# Reading a nanobody interface, mutant by mutant

Our starting design was a 117-residue nanobody that sat across a short helix and the neighbouring strands and loops of its target, a transport-associated OB type 2 domain-containing protein from unclassified Gemmatimonadota.

Starting nanobody: QVQLVESGGGLVQAGGSLRLSCAASGITFKKLIVAWYRQDPGKQRALVARIFSNGFGQYDDSVKGRFTISRDNAKNTVHLQMNSLKPEDTAVYYCNAFDQELGEDYWGQGTQVTVSS

Target: MTHEQEEAFDLGDRVAVLNDGRLEQVGAADELYERPASLFVATFVGRANVVRGGGATARALGAHDGEVLVVRPERLRFADAGLPGTVRERRYTGAAAFYQVETERGERLEVLAGPEAARVGDRVYLEPAGVLTFPEERA

Predicted structure:
């Protein structure tokens, strides 16, 4: 399972996303990003942490059994409590940095935060500030 | 030793409001996910609303815009403000606390909400 026909077309102020030749969603870029109609659109239009239901990590981030959770890196926050993890990587991008946080179960989650928010090796807690959920499906 | 006690349930006419409260003893809500579930006769409990320690709230689609979950860490309580109530909201409502670090749940005994037409 490696390829689906995936296309996006710029229609002026609107974007159309296709999956296997079928229209998946049409909308402004911010609508597709903030309110994707499917998991396919959610992962197509931008960076996403994808966590499948049925485990403690999914529960801690707000998913139910039988769901797939998507949380954008900018919607996952370092906090004083929450899902524990360790910062394994930091990539500076100017005004911000992307952090790779490894959970105690070995999952990797990406966090976008201030460039000085954490250091590699730090023990941290993560909490969501927004999540998307979708039915669990196979391609 | 750990107790979650719900209050604020009762009988209300459709269109009315109720405020449910959950108070904890033997455990502190501050770092926990706290939620309200409902149970209809013969069914499993279903999530109504959930609040994370940072204040982020999630809601079942059927209650979005009508219900608001909030927390008061100083009083070790969580509330569910239920507005524009419908007969379909009639159920036993349970408080749940989930420890994200340990993966453990705690439950209250439930409070009845009845919405008459």
């Amino acid at each position: 399972m490696t390829h689906e026909q995936e296309e996006a077309f710029d229609l002026g102020d609107r974007v159309a996303v296709l999956n296997d030749g079928r229209l998946e969603q049409v909308g402004a870029a911010d609508e597709l990003y903030e309110r994707p109609a499917s998991l396919f659109v959610a992962t197509f239009v931008g960076r996403a942490n994808v966590v499948r239901g049925g485990g403690a990590t999914a529960r801690a981030l707000g998913a139910h059994d039988g769901e797939v959770l998507v949380v954008r890196p900018e919607r996952l926050r370092f906090a004083d409590a929450g899902l524990p993890g360790t910062v394994r990587e930091r990539r500076y991008t100017g005004a911000a940095a992307f952090y790779q946080v490894e959970t105690e179960r070995g999952e990797r989650l990406e966090v976008l935060a201030g460039p000085e928010a954490a250091r590699v090796g730090d023990r941290v807690y993560l909490e969501p500030a927004g999540v998307l959920t979708f039915p669990e499906e196979r391609a | 030793q750990v107790q979650l006690v719900e209050s604020g349930g009762g009988l209300v006419q459709a269109g009315g409001s109720l405020r449910l409260s959950c108070a904890a003893s033997g455990i502190t809500f501050k770092k926990l996910i706290v939620a309200w579930y409902r149970q209809d006769p013969g069914k499993q409990r279903a999530l109504v609303a959930r609040i994370f320690s940072n204040g982020f709230g999630q809601y079942d689609d059927s209650v979005k815009g009508r219900f608001t979950i909030s927390r008061d860490n100083a009083k070790n309580t969580v509330h569910l403000q239920m507005n524009s109530l419908k007969p379909e909201d009639t159920a036993v409502y349970y408080c749940n606390a989930f420890d994200q670090e340990l993966g453990e749940d705690y439950w209250g005994q439930g409070t009845q909400v009845t919405v008459s037409s």

All structures and outcomes here came from computer prediction, and none was checked by experiment. Numbering runs sequentially along each chain, without an antibody scheme.

Let's begin with the nanobody's CDR2. Its F52 and F56 rested on a patch including target L61, P128 and V131, while its S53 and N54 hydrogen-bonded to target E127. From CDR1, K31 and I33 touched target A81 and A60, respectively. From CDR3, F98 and D105 met target R59, and Q100 lay against target A60 and G82.

Each mutant was built on and compared with the best design so far, which I'll call the reference.

## 1. K31->E

We begin in CDR1, where K31, lying against target A81, became glutamate. The mutant scored far below the reference. It could not be placed reliably on the target, although repulsion from nearby target D80 was a plausible cause.

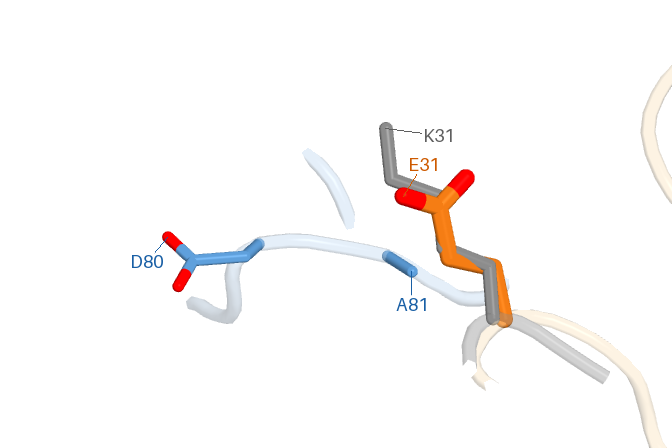
K31->E beside target D80 and A81, with the old side chain gray, the new one orange and target residues blue. Each close-up shows one of several predicted models, with close polar atoms joined by dashes; the discussion ignores those that don't recur across predictions.

## 2. F52->N

The ring of binder F52 rested on target L61 and P128, and here asparagine replaced it. The modelled interaction got much weaker, leaving no dependable pose. A small polar group presumably could not cover that nonpolar surface.

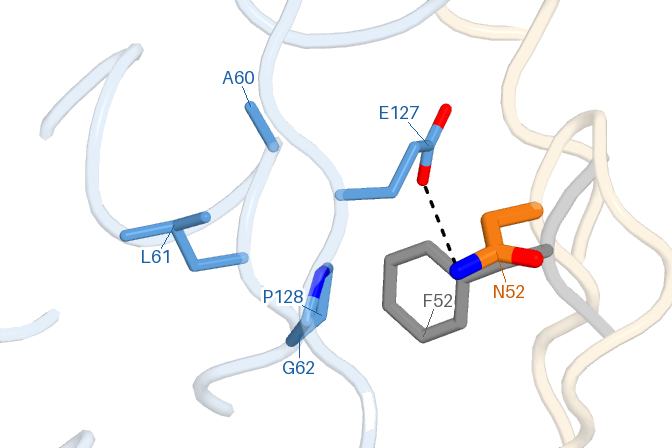
F52->N with target A60, L61, G62, E127 and P128.

## 3. K31->D

Back beside target A81, binder K31 became aspartate. This was predicted to be strongly deleterious, and the binding geometry was uncertain. Two acids of different lengths had now fared alike, suggesting a problem with charge, though both also gave up lysine's long aliphatic stem.

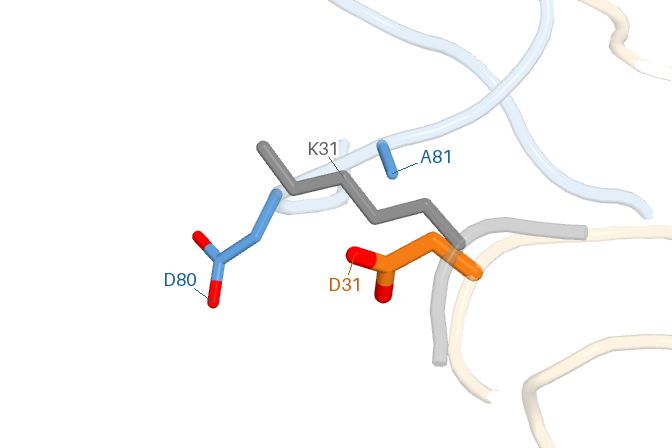
K31->D near target D80 and A81.

## 4. F52->W

What about tryptophan where binder F52 met target L61 and P128? This mutant scored above the reference and took its place.

W52 kept both contacts, spread onto target A60, G62 and E127, and hydrogen-bonded to the backbone of A60. Indole offers a broad face and an NH donor, which probably suited a nonpolar patch edged by exposed backbone.

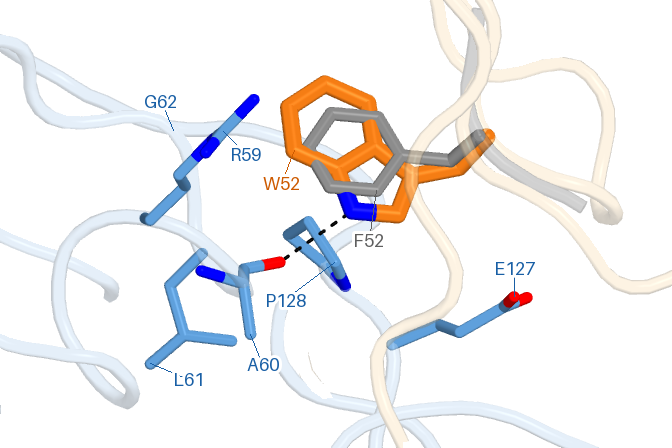
F52->W among target R59, A60, L61, G62, E127 and P128.

## 5. Q100->R

In CDR3, Q100 touched target A60 and G82, and it was changed to arginine. The mutation was expected to reduce affinity and was dropped.

Yet R100 kept those contacts, adding a hydrogen bond to the target's A60 backbone and a salt bridge to its E127. Notice what happened nearby: binder W52 lost its own bond to A60 and its contact with target G62, and binder F56 left target P128. Arginine apparently gained its contacts at its neighbours' expense.

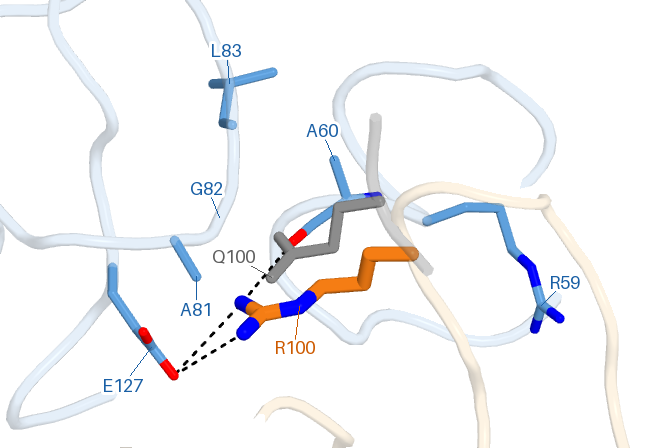
Q100->R with target A60, G82 and E127.

## 6. Q100->W/D105->E

Binder Q100, against target A60 and G82, became tryptophan, while binder D105, salt-bridged to target R59, became glutamate. Together they scored far below the reference. No trustworthy pose emerged; crowding at position 100 was possible, but this pair alone could not separate the two effects.

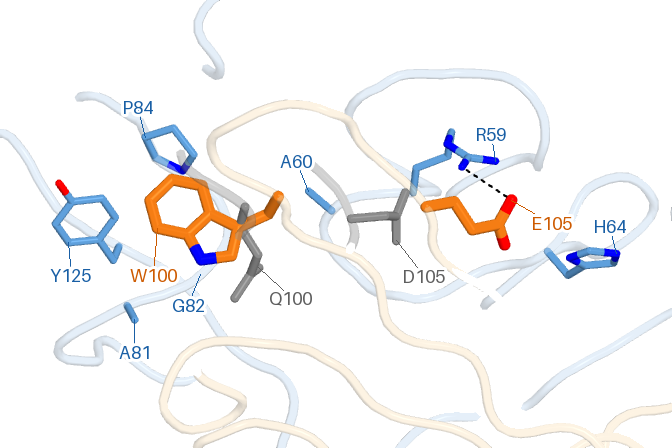
Q100->W/D105->E near target R59, A60, G82 and Y125.

## 7. S53->R

Binder S53 hydrogen-bonded to target E127. With arginine in its place, the modelled interaction became far weaker. You might have expected a salt bridge, but the nanobody had no well-defined placement. Perhaps a site that fitted serine's short hydroxyl had no room for a long side chain.

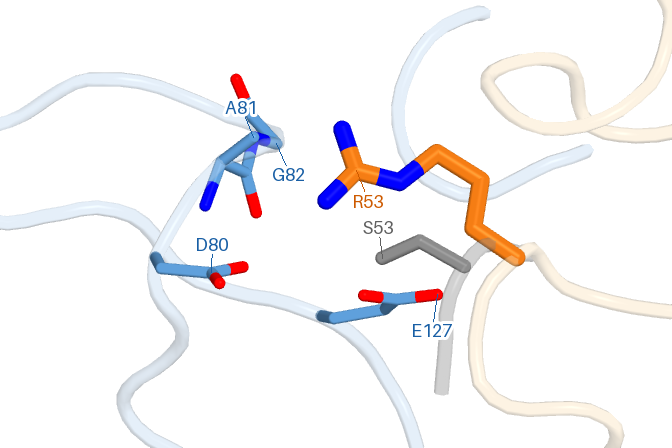
S53->R beside target D80, A81, G82 and E127.

## 8. Q100->A

Next, alanine replaced binder Q100 at its contact with target A60 and G82. This was expected to enhance affinity greatly, and the mutation joined W52 in the reference.

A100 touched only target G82, while binder N96 gained a hydrogen bond to target R59. Removing bulk may have let CDR3 settle more comfortably, which would also fit the earlier results with arginine and tryptophan.

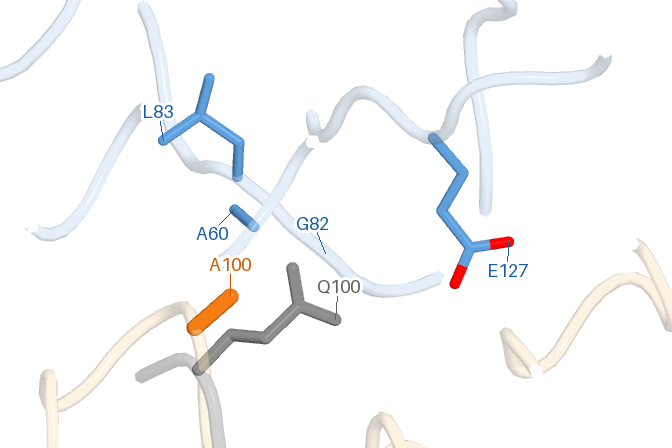
Q100->A with target A60, G82, L83 and E127.

## 9. I33->Y

Binder I33 leaned on target A60 and was exchanged for tyrosine. The prediction was strongly deleterious.

Y33 still touched A60 and also reached target G82 and E127. However, binder W52 lost its packing against A60, and binder F56 lost target P128 and V131. The extra bulk seemed to unseat the CDR2 aromatics.

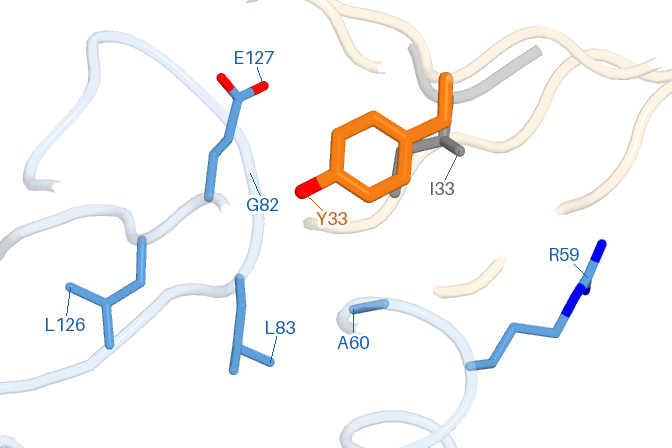
I33->Y among target A60, G82 and E127.

## 10. D105->E

Binder D105, the partner of target R59, now became glutamate on its own. The mutation was predicted to be neutral, so the reference kept aspartate.

E105 preserved the salt bridge and added packing against R59, suggesting that charge mattered more than length. This also pointed toward W100 as the trouble in mutant 6.

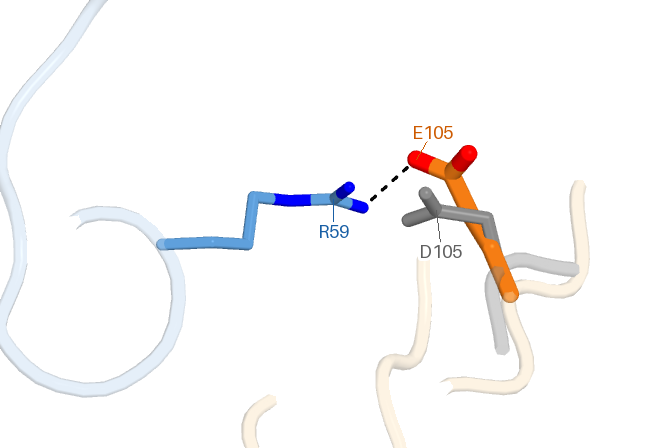
D105->E beside target R59.

## 11. F56->I/F98->L

Two binder rings became aliphatic: F56, which covered target P128 through V131, turned into isoleucine, and F98, on target R59 and A60, into leucine. The mutant scored far below the reference and gave no reliable pose. At least one flat ring was probably important, but we cannot say which.

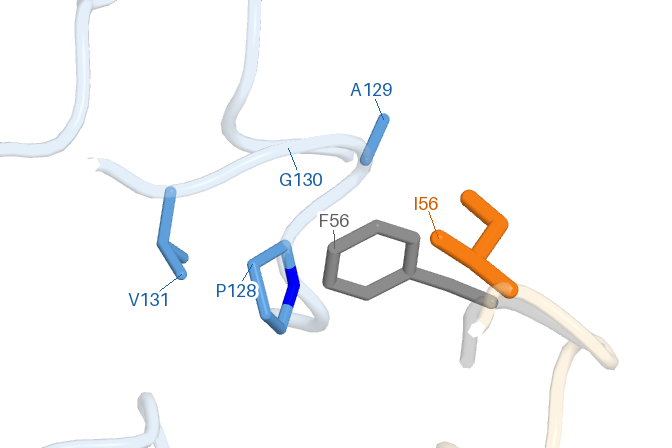
F56->I with target P128, A129, G130 and V131.

## 12. W52->R

Binder W52 lay across target L61, P128 and their neighbours, bonding to the backbone of target A60. Substituting arginine was expected to reduce affinity sharply.

The new contacts could not be resolved. Arginine is large and donates hydrogen bonds, so this result, alongside asparagine's, suggested that the patch needed a nonpolar aromatic face.

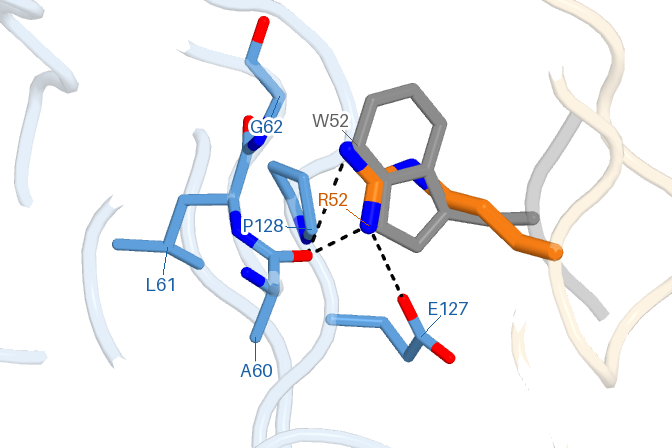
W52->R among target A60, L61, G62, E127 and P128.

## 13. S53->H/D105->Y

Histidine replaced binder S53, which bonded to target E127, and tyrosine replaced binder D105, which paired with target R59. The modelled interaction weakened greatly, and the pose was too uncertain to interpret. Crowding at 53, the loss of charge at 105, or both could have been responsible.

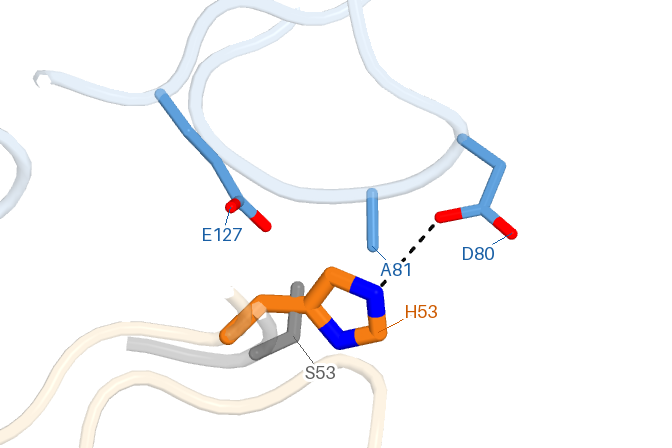
S53->H near target D80, A81 and E127.

## 14. N54->I/G103->E

Binder N54 touched target E127, bonded to it through its own backbone, and also bonded to the backbone of target P128. It became isoleucine, while binder G103, which had no consistent contact, became glutamate. The pair was predicted to be beneficial, and both entered the reference.

I54 kept the backbone bond and lay against target R77, E127 and A129. E103 touched target A56 and formed a salt bridge with target R105, while binder E101 gained one with target R123. Wider packing and better charge pairing were both plausible contributors, but neither mutation was tested alone.

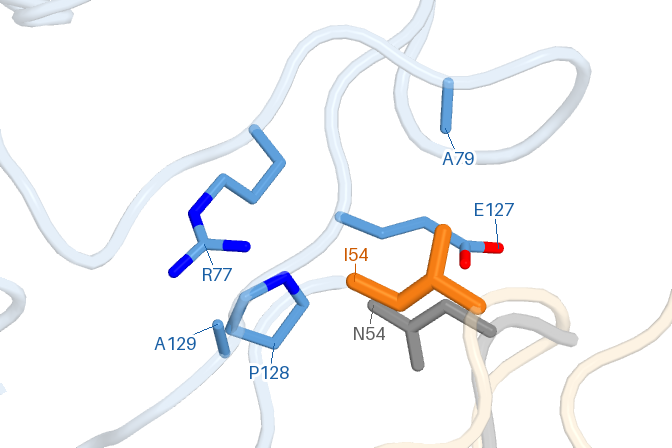
N54->I with target R77, A79, E127, P128 and A129.

## 15. A100->P/D105->E

Binder A100, touching target G82, became proline, and binder D105, paired with target R59, became glutamate. This mutant scored about level with the reference and was not carried forward. Both contacts persisted, consistent with a compact residue sufficing at 100 and either acid at 105.

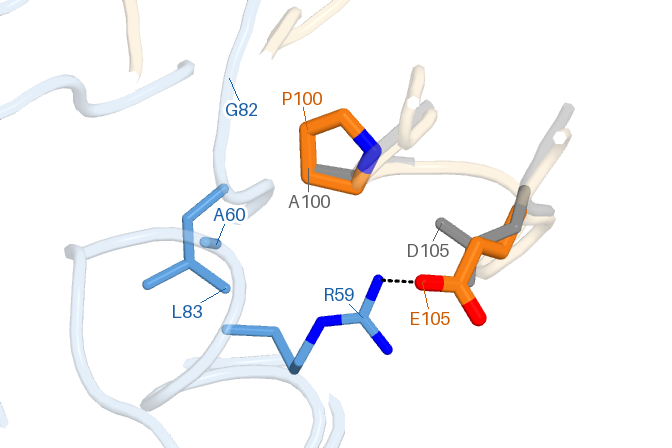
A100->P/D105->E beside target R59, A60, G82 and L83.

## 16. R50->W

Binder R50 sat close to another positive charge, target R59. When it became tryptophan, the modelled interaction got weaker, so arginine stayed.

W50 rested on target G62 and H64, and binder E101 picked up target P84. Meanwhile, binder F56 lost target V131, and binder Q58 lost its packing against G62. Those disturbances may have outweighed any relief from repulsion.

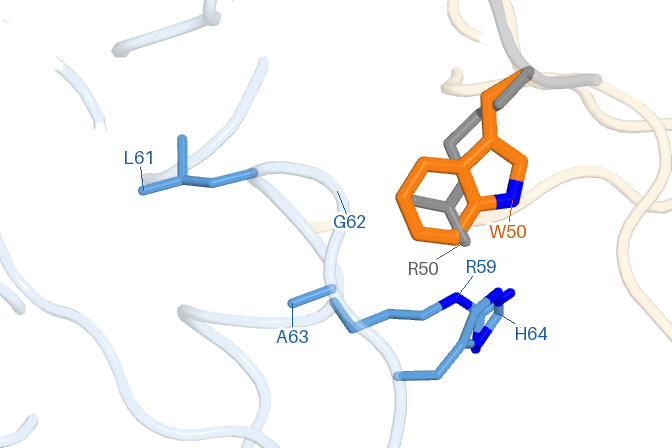
R50->W near target R59, G62 and H64.

## What this target wants from a binder

The best design was mutant 14, carrying F52->W/N54->I/Q100->A/G103->E. It scored far above the starting design, and its interface was predicted with confidence.

Final nanobody: QVQLVESGGGLVQAGGSLRLSCAASGITFKKLIVAWYRQDPGKQRALVARIWSIGFGQYDDSVKGRFTISRDNAKNTVHLQMNSLKPEDTAVYYCNAFDAELEEDYWGQGTQVTVSS

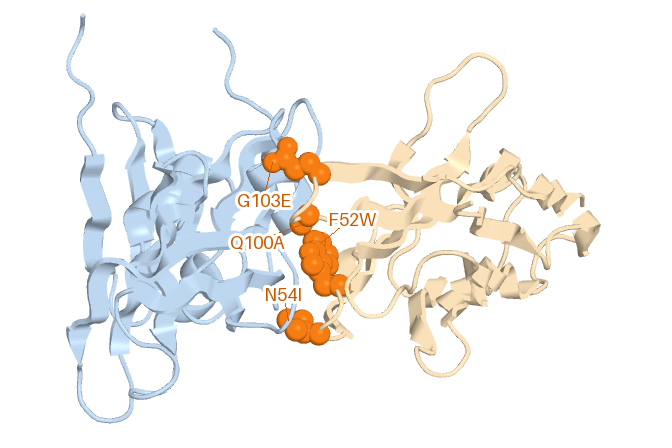
The final complex, with the target pale blue, the binder pale orange and side chains that differ from the start as orange spheres.

So what should you take home? In CDR2, the predictions favored tryptophan at 52, covering target L61 and P128 and bonding to the backbone of target A60. Beside it, they favored keeping a small serine at 53 for target E127. The binder's phenylalanines at 56 and 98 were best retained, though they were only changed together.

In CDR3, they favored a compact residue at 100 and an acid at 105 facing target R59. Isoleucine at 54 and glutamate at 103 helped as a pair, leaving the binder's acids matched to target R105 and R123 as well.

The predictions argued against acids at binder position 31, asparagine or arginine at 52, large aromatics at 33 and 50, and bulk at 53 or 100. Several mutants gained local contacts yet scored lower while W52 or F56 lost theirs, so whenever you add a side chain's worth of contacts, check what happens to its neighbours.